User: The target is a four-helix bundle copper-binding protein from Halobacillus.

Target sequence: MANKSKDILLKKSNLLKECGDAYRYAVEVISKDSPTAEVICRSSAEICQNCAEECVDLESASSSKDPTYDMCLEYASLCEELLNYVHVTDKVKIEKTM

Starting minibinder: DDDDDDVADDFKKAWKKKWGVLRRYNREIIDLLKKHVDDDDDDDDDDDVDKELEKNVKELEEMLDEVKETEDKGEKIIERIVLRILKLLD

Predicted complex (target, then binder):
Amino acid sequence: MANKSKDILLKKSNLLKECGDAYRYAVEVISKDSPTAEVICRSSAEICQNCAEECVDLESASSSKDPTYDMCLEYASLCEELLNYVHVTDKVKIEKTM
Amino acid sequence: DDDDDDVADDFKKAWKKKWGVLRRYNREIIDLLKKHVDDDDDDDDDDDVDKELEKNVKELEEMLDEVKETEDKGEKIIERIVLRILKLLD
């Protein structure tokens, strides 16, 4: 394994950590019924999507196949599902309070 | 209502499937990182990279353990949201 391959793996592992942290934070703010939940879930999904795009750039420099890109997309999908649930809940709350 | 229970079950099933995929991918990445850390041991220029890789391996292993707890929390959050929606639609 060349030093370039190890550097790419390090960058990929950092991107994966970033995705996991973003998702866990989104779960935390939703579990607290925080008024910032929509903003946090949206930002977390964007972070994960950006990480996936960076994995694409890194894959063009790497010959090895690994699931980092797919994992970043799965985290982004999880964040978007949380965002969708927040939107539905907020819409129902607004109708009830009217 | 029976239709409302089916919706909650569908959400839980989809959620568990996504977490199953994430768990498998996490293990693959952790194994790959450990292999590179163990195989590259004689080059002084790589000491800082090796240290960061070891740090990331440890954090990803902790994250894998937390994925189980986060999966359970997320599942309960989704159930709570679905039940909240169903209650308000009644």

All structures and binding outcomes here are computer predictions, not measurements.

The first trial is p.Asp40Ser, in a binder loop. What does it do?

Model: Asp40 has no contacts to assign, because the starting design has no reliable placement on the target. The swap ranks about the same, and the placement stays uncertain. The starting design remains the running best.

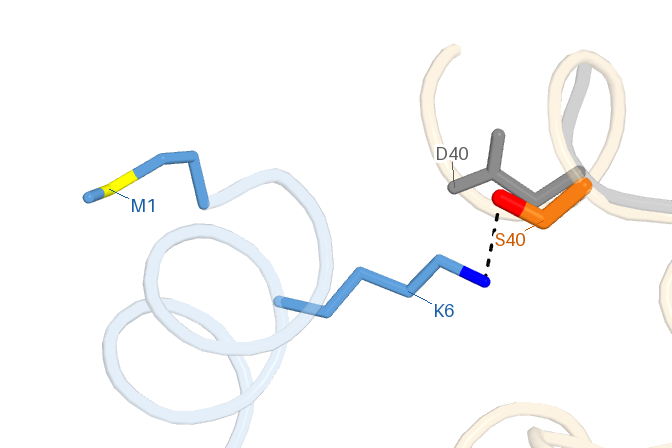
Close-up of p.Asp40Ser with the target's Met1 and Lys6, showing the old side chain in gray, the new one in orange and target residues in blue. Here and below, any dashes link polar atoms that lie close in one sampled model; the discussion ignores those that don't recur across predictions.

User: What about p.Ile29Phe, in the binder's first helix?

Model: Ile29 likewise has no dependable contacts. This swap ranks better and becomes the running best. The binder now settles into a defined position, with Phe29 against the target's Leu9, Lys12, Ser13, Leu16, Asp66, Pro67 and Thr68. The broad ring probably anchors it by filling the space between a target helix and loop.

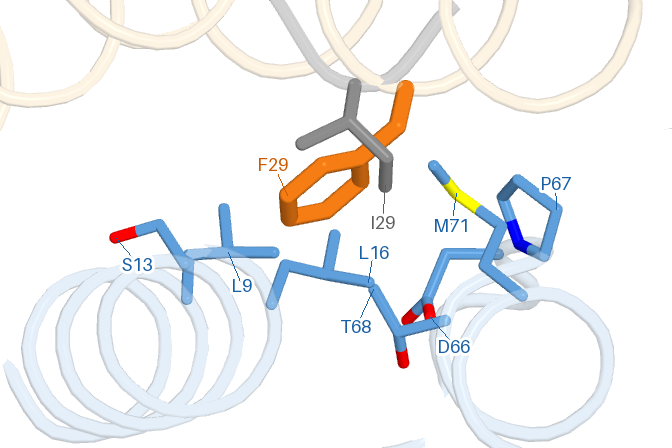
The p.Ile29Phe site with the target's Leu9, Ser13, Leu16, Asp66, Pro67, Thr68 and Met71.

User: How does p.Asp46Tyr fare?

Model: Asp46, in a binder loop, touches and hydrogen-bonds to the target's Asn3. The prediction is essentially level, so the swap is not kept. Tyrosine makes the same contacts, which suggests its ring adds little.

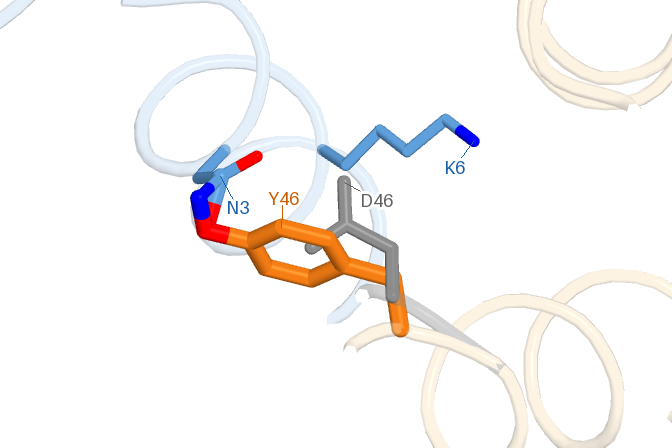
The p.Asp46Tyr site with the target's Asn3 and Lys6.

User: And p.Phe11Leu + p.Leu22Pro + p.Asn26Asp + p.Glu52Val?

Model: In the first helix, Phe11 grazes the target's Tyr85, Leu22 rests on its Met71 and Tyr75, and Asn26 also meets Met71. Glu52, in the second helix, lies against the target's Leu10. The combination ranks far worse and is dropped. The binder loses its defined placement altogether. Proline is the likeliest culprit, since it disrupts helical backbone hydrogen bonds, but no swap is tested separately.

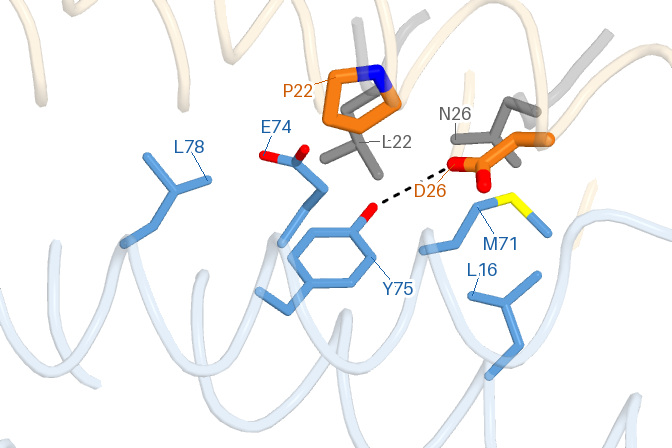
The p.Leu22Pro + p.Asn26Asp sites with the target's Leu16, Met71, Glu74, Tyr75 and Leu78.

User: What happens with p.Phe11Asp?

Model: Phe11 makes only glancing contact with the target's Tyr85. Aspartate comes out ahead in the prediction and is carried forward. It both touches and hydrogen-bonds to Tyr85, while the binder's Glu28 picks up the target's Pro67. A carboxylate can accept a bond from a tyrosine hydroxyl, which plausibly beats a loosely placed ring.

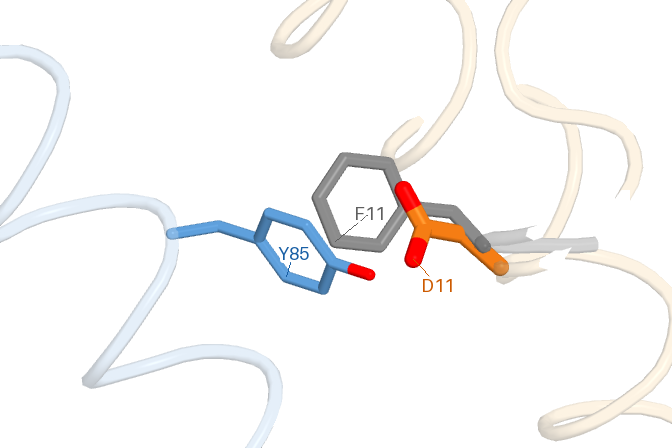
The p.Phe11Asp site with the target's Tyr85.

User: Next is p.Leu32Ala + p.His36Tyr + p.Met63Phe + p.Leu89Gln.

Model: Leu32 brushes the target's Leu9, Lys65 and Asp66, and His36 touches its Leu9 and hydrogen-bonds to its Ser5. Met63 covers the target's Gly20, while Leu89 meets its Val92 and makes a backbone hydrogen bond to its Lys96. This set ranks worse and is discarded. Ala32 and Gln89 have no lasting contacts, Tyr36 loses the Ser5 bond, and Phe63 shifts to the target's Arg24 and Tyr75. Several small losses may add up.

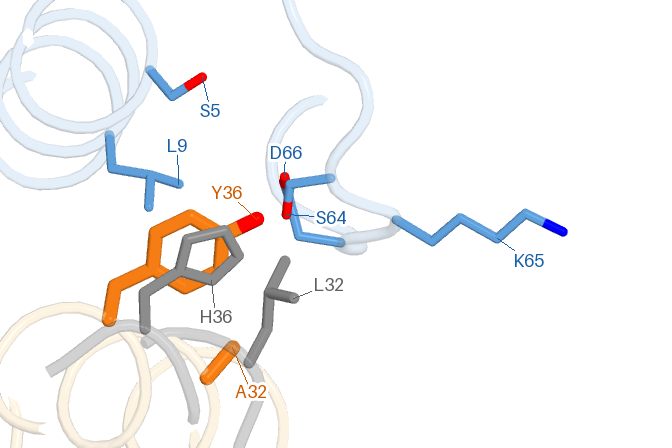
The p.Leu32Ala + p.His36Tyr sites with the target's Ser5, Leu9, Ser64, Lys65 and Asp66.

User: What does p.Asn56Tyr do?

Model: Asn56, in the second helix, hydrogen-bonds to the target's Ser13, Asn14 and Lys17. Tyrosine comes out behind, so asparagine stays. The ring lies against the target's Leu10, Ser13 and Asn14 without those bonds, and the binder's Glu59 loses its salt bridge to Lys17. This polar patch seems to suit a compact amide, which can both donate and accept hydrogen bonds.

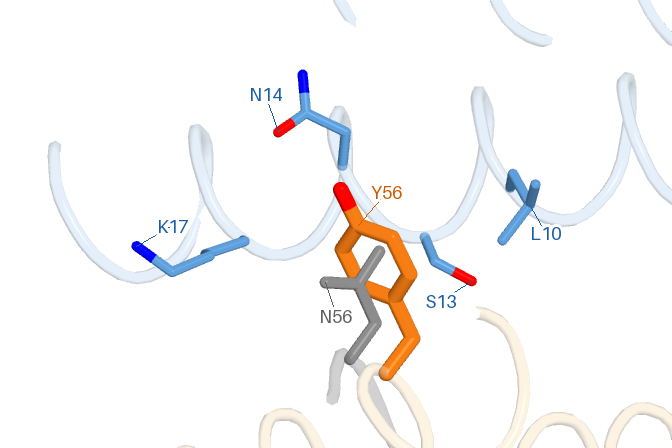
The p.Asn56Tyr site with the target's Leu10, Ser13, Asn14 and Lys17.

User: How about p.Asp11His + p.Leu32Arg + p.Glu52Arg + p.Asp90Leu?

Model: On the target, Asp11 bonds to Tyr85, Leu32 skims Leu9, Lys65 and Asp66, Glu52 touches Leu10, and Asp90 just reaches Lys96. The result ranks worse and is not kept. Arg32 gains a salt bridge to Asp66 and Arg52 keeps Leu10, but His11 retains only the hydrogen bond and Leu90 has no stable partner. The binder's Glu28 and Phe29 also leave the target's Pro67, and its Leu88 loses a backbone bond to Lys96. These losses may outweigh the new bridge.

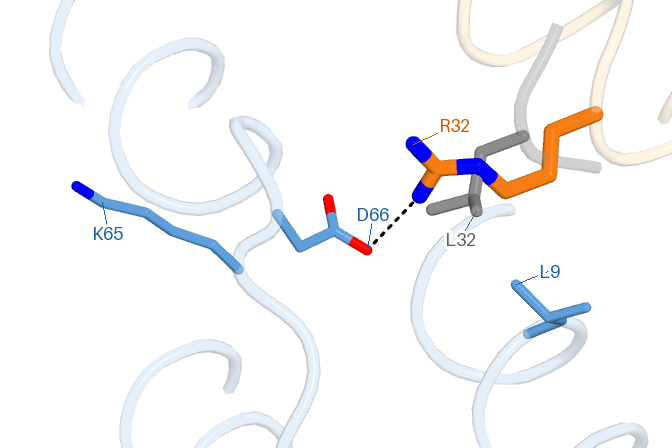
The p.Leu32Arg site with the target's Leu9, Lys65 and Asp66.

User: What about p.Ile81Glu, in the second helix?

Model: Ile81 rests against the target's Tyr85. Glutamate ranks better and joins the running best. It keeps that contact and adds a hydrogen bond to the target's Thr89, while the binder's Ile77 gains the target's Leu82. The new bond may outweigh the drawback of sitting near the target's Asp33, which is also negative.

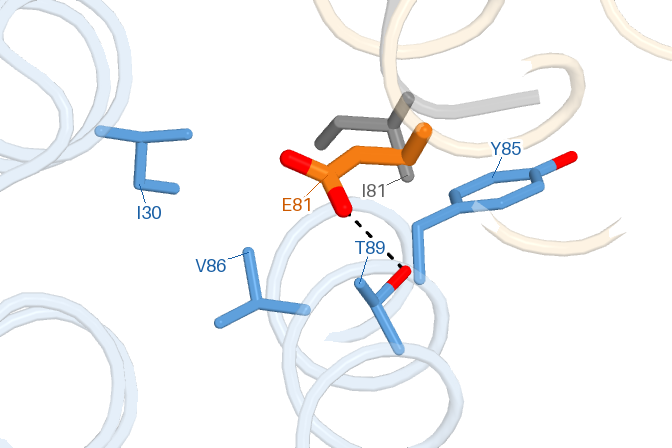
The p.Ile81Glu site with the target's Ile30, Tyr85, Val86 and Thr89.

User: And p.Asp1Ser + p.Trp15Leu?

Model: Asp1, at the binder's tip, has no regular contact, whereas Trp15 in the first helix spans the target's Tyr23, Leu78 and Leu82. The pair comes out ahead in the prediction, and both swaps stay. Ser1 remains free, Leu15 touches only Leu78, and the binder's Trp19 gains the target's Tyr75. A smaller residue may let the helix seat differently, though neither swap can be credited alone.

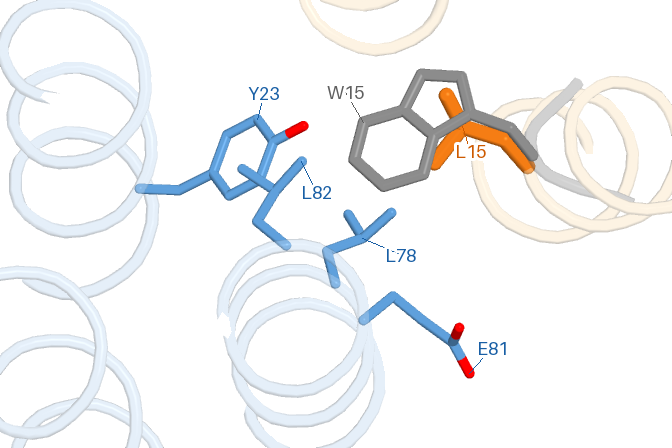
The p.Trp15Leu site with the target's Tyr23, Leu78, Glu81 and Leu82.

User: Does p.Asp50Glu change anything?

Model: Asp50, in the second helix, forms a salt bridge with the target's Lys6. The ranking hardly moves, and aspartate is retained. Glutamate makes the same bridge, presumably because a flexible lysine can reach either acid.

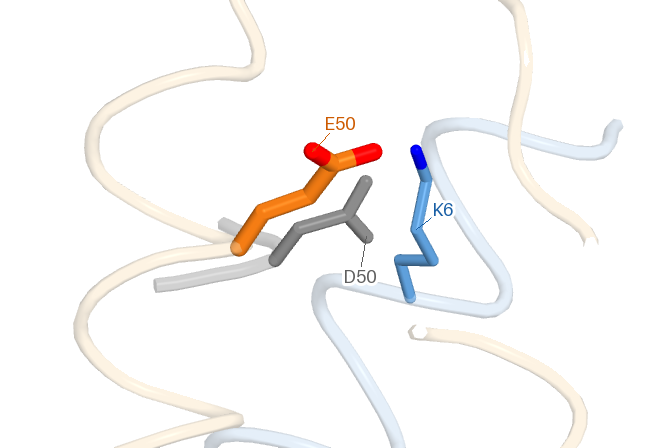
The p.Asp50Glu site with the target's Lys6.

User: What comes of p.Lys18Ser + p.Leu32Tyr + p.His36Tyr + p.Glu52Ile?

Model: Lys18 forms a salt bridge with the target's Glu74, hydrogen-bonds to its Ser77 and lies along its Leu78. Leu32 touches the target's Asp66, His36 its Lys6 and Leu9, and Glu52 its Leu10. This design falls far behind in the prediction and is set aside. Ser18 hydrogen-bonds to Glu74 but loses the bridge and the Ser77 bond. Tyr32 moves to Leu9, while Tyr36 and Ile52 keep the old partners. Losing lysine's charge and reach is a plausible cause, though it is not isolated.

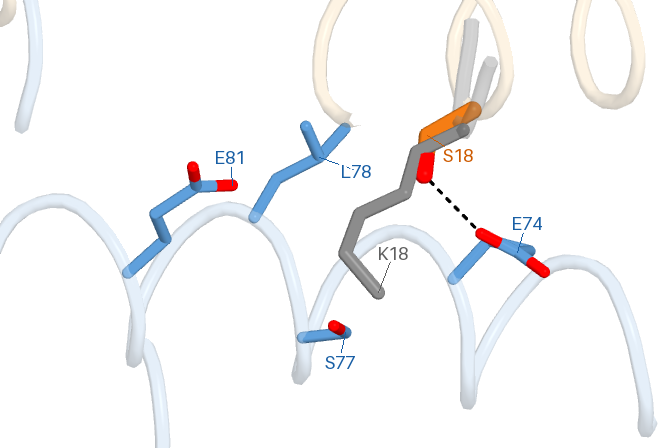
The p.Lys18Ser site with the target's Glu74, Ser77, Leu78 and Glu81.

User: How does p.Gly74Ala do?

Model: Gly74, in the second helix, lightly touches the target's Tyr23 and Leu82. Alanine ranks worse, so glycine stays. The methyl group also grazes the target's Val27, and the binder's Thr70 and Arg80 gain contacts. However, its Ile77, Val82 and Ile85 come away from the target's Leu82, Tyr85 and Thr89, respectively. Although alanine usually favors helices, it may nudge this one out of a close fit.

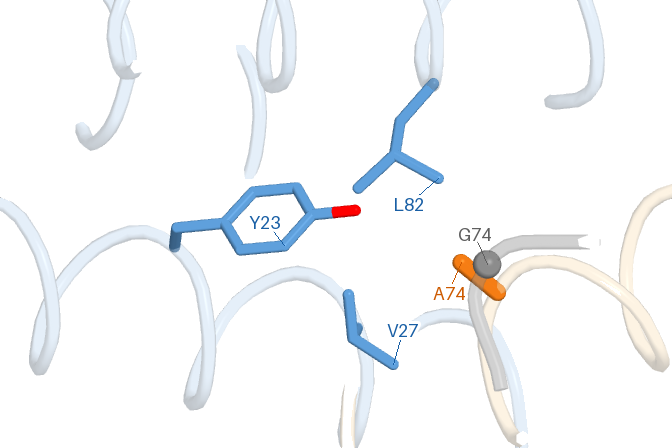
The p.Gly74Ala site with the target's Tyr23, Val27 and Leu82.

User: Next comes p.Leu22Ile + p.Tyr25Asn + p.Leu53Phe + p.Asn56Phe.

Model: Leu22 sits on the target's Met71, Glu74 and Tyr75, and Tyr25 on its Pro67, Asp70 and Met71. Leu53 meets the target's Lys6 and Leu10, and Asn56 bonds to its Ser13, Asn14 and Lys17. Together the swaps rank far worse and are dropped. Ile22 loses Met71, Asn25 loses Asp70, and Phe53 adds the target's Leu9. Phe56 makes no hydrogen bonds, and the binder's Glu59 again loses its bridge. The resemblance to p.Asn56Tyr suggests position 56 contributes.

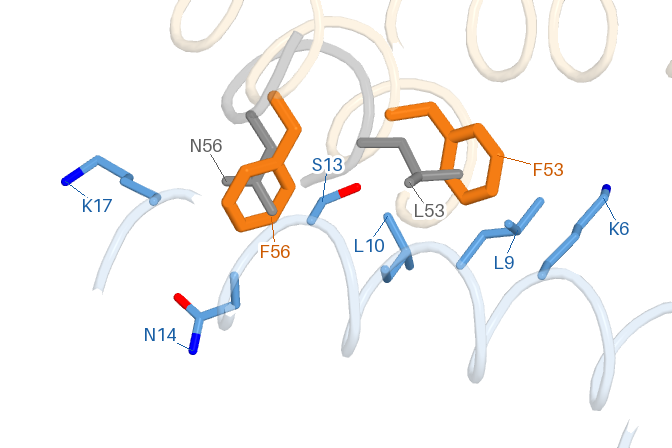
The p.Leu53Phe + p.Asn56Phe sites with the target's Lys6, Leu9, Leu10, Ser13, Asn14 and Lys17.

User: What about p.Glu81Ile + p.Arg84Thr?

Model: The binder's Glu81 touches the target's Tyr85 and bonds to its Thr89, close to its Asp33. Arg84 bridges to Asp33 and leans on Thr89. The pair comes out behind and is not adopted. Ile81 keeps only Tyr85, Thr84 scarcely reaches Thr89, and nearby binder residues lose their packing. This fits the earlier preference for glutamate, and losing the salt bridge may add to the cost.

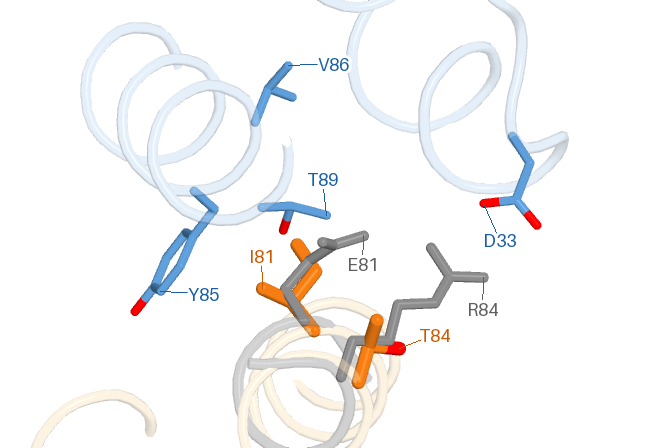
The p.Glu81Ile + p.Arg84Thr sites with the target's Asp33, Tyr85, Val86 and Thr89.

User: And p.Asp11Leu + p.Glu52Arg + p.Asn56Met + p.Glu59Gln?

Model: On the target, Asp11 bonds to Tyr85, Glu52 touches Leu10, Asn56 bonds to Ser13, Asn14 and Lys17, and Glu59 pairs with Lys17. The prediction puts this set far behind, leaving the running best unchanged. Leu11 and Met56 touch the target without hydrogen bonds, Gln59 loses the salt bridge, and Arg52 stays on Leu10. Removing so much polar pairing probably costs more than nonpolar contact returns.

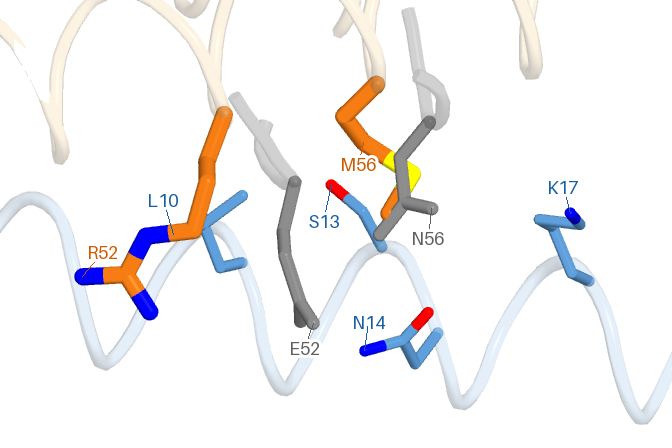
The p.Glu52Arg + p.Asn56Met sites with the target's Leu10, Ser13, Asn14 and Lys17.

User: How does p.Tyr25Met + p.Asn26Leu + p.Glu52Lys + p.Lys73Leu fare?

Model: Tyr25 covers the target's Pro67, Asp70 and Met71, Asn26 touches its Met71, and Glu52 its Leu10. Lys73 rests on the target's Val27 and bridges to its Glu28. This combination ranks better and becomes the running best. Each new residue keeps the old packing partners, although the Glu28 bridge and a few contacts elsewhere disappear. Leucines may suit the nonpolar Met71 and Val27, but the contacts do not clearly explain the gain or assign it to one swap.

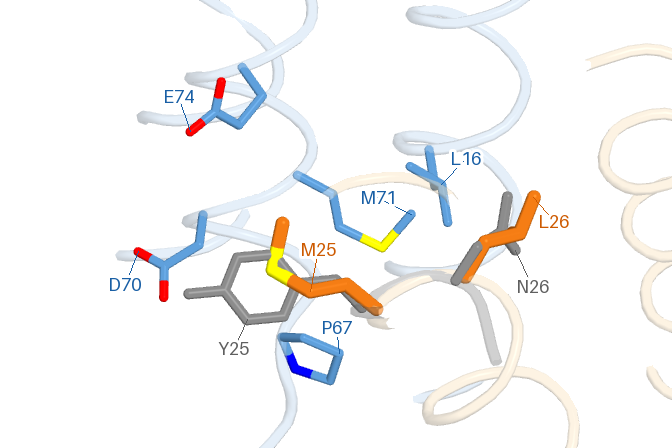
The p.Tyr25Met + p.Asn26Leu sites with the target's Leu16, Pro67, Asp70, Met71 and Glu74.

User: What does p.Thr70Ala do?

Model: Thr70, in the second helix, touches the target's Tyr23 and hydrogen-bonds to its Arg24. Alanine ranks about level and is not carried forward. It only skims Tyr23 and makes no bond, suggesting that threonine's hydroxyl contributes little here.

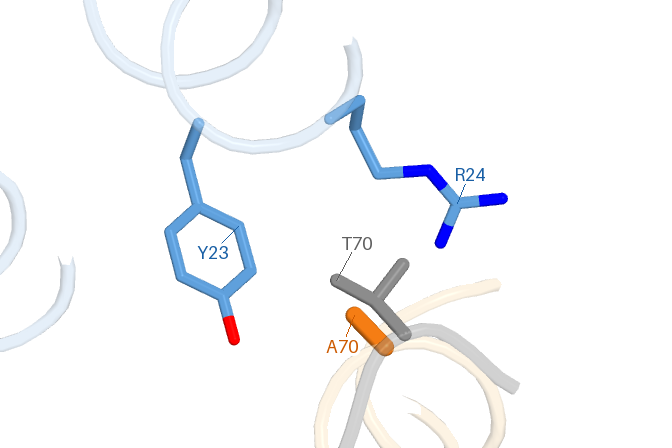
The p.Thr70Ala site with the target's Tyr23 and Arg24.

User: And p.Lys52Arg + p.Leu60Met + p.Arg80Asn + p.Arg84His?

Model: Lys52 touches the target's Leu10, and Leu60 its Leu16. Arg80 and Arg84 both bridge to the target's Asp33, with Arg80 also bonding to the backbone of its Ile30 and Ser31, and Arg84 resting on its Thr89. The set ranks far worse and is dropped. Arg52 and Met60 keep their partners, and Met60 adds the target's Lys17. Asn80 has no lasting contact, and His84 only brushes the target's Thr89 and Lys93. Leaving Asp33 without either arginine is the likeliest cause, though the swaps are not separated.

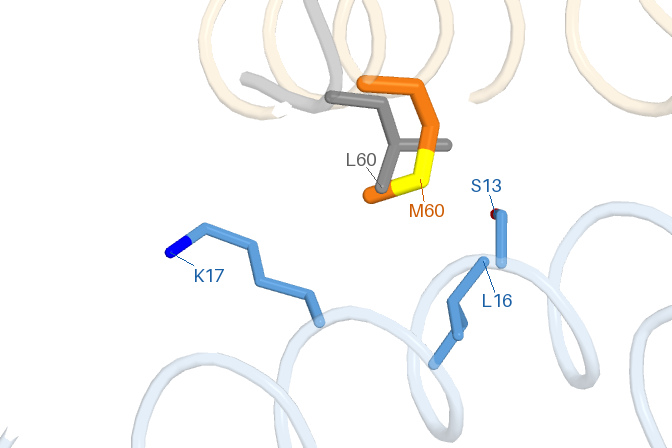
The p.Leu60Met site with the target's Ser13, Leu16 and Lys17.

User: Which design is best overall?

Model: It is the one carrying p.Asp1Ser + p.Phe11Asp + p.Trp15Leu + p.Tyr25Met + p.Asn26Leu + p.Ile29Phe + p.Glu52Lys + p.Lys73Leu + p.Ile81Glu. It ranks far better than the start, with a confidently predicted interface.

Final sequence: SDDDDDVADDDKKALKKKWGVLRRMLREFIDLLKKHVDDDDDDDDDDDVDKKLEKNVKELEEMLDEVKETEDLGEKIIEREVLRILKLLD

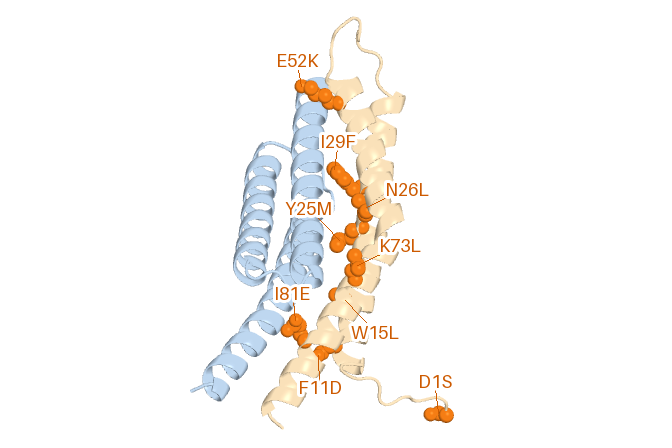
The whole final complex, with the target in pale blue, the binder in pale orange and the side chains that differ from the start as orange spheres.

User: What does this target want from a binder?

Model: The predictions favor two helices that combine nonpolar packing with well-placed polar groups. Single swaps support phenylalanine at binder position 29, between the target's Leu16 and its Pro67 loop, and acids at 11 and 81 to hydrogen-bond with its Tyr85 and Thr89. They also favor asparagine at 56, facing the target's Ser13 and Asn14, and glycine at 74, where space appears tight.

Grouped swaps give less certain support to nonpolar side chains at binder positions 22, 25 and 26 around the target's Met71, and at 73 against its Val27. They also point to lysine at 18 for the target's Glu74, and arginines at 80 and 84 for its Asp33. Binder positions 46, 50 and 70 tolerate the alternatives tried.

The predictions argue against rings at binder position 56 and even a methyl group at 74. More tentatively, they argue against proline within the first helix and against giving up the charged pairs at the target's Lys17, Asp33 and Glu74.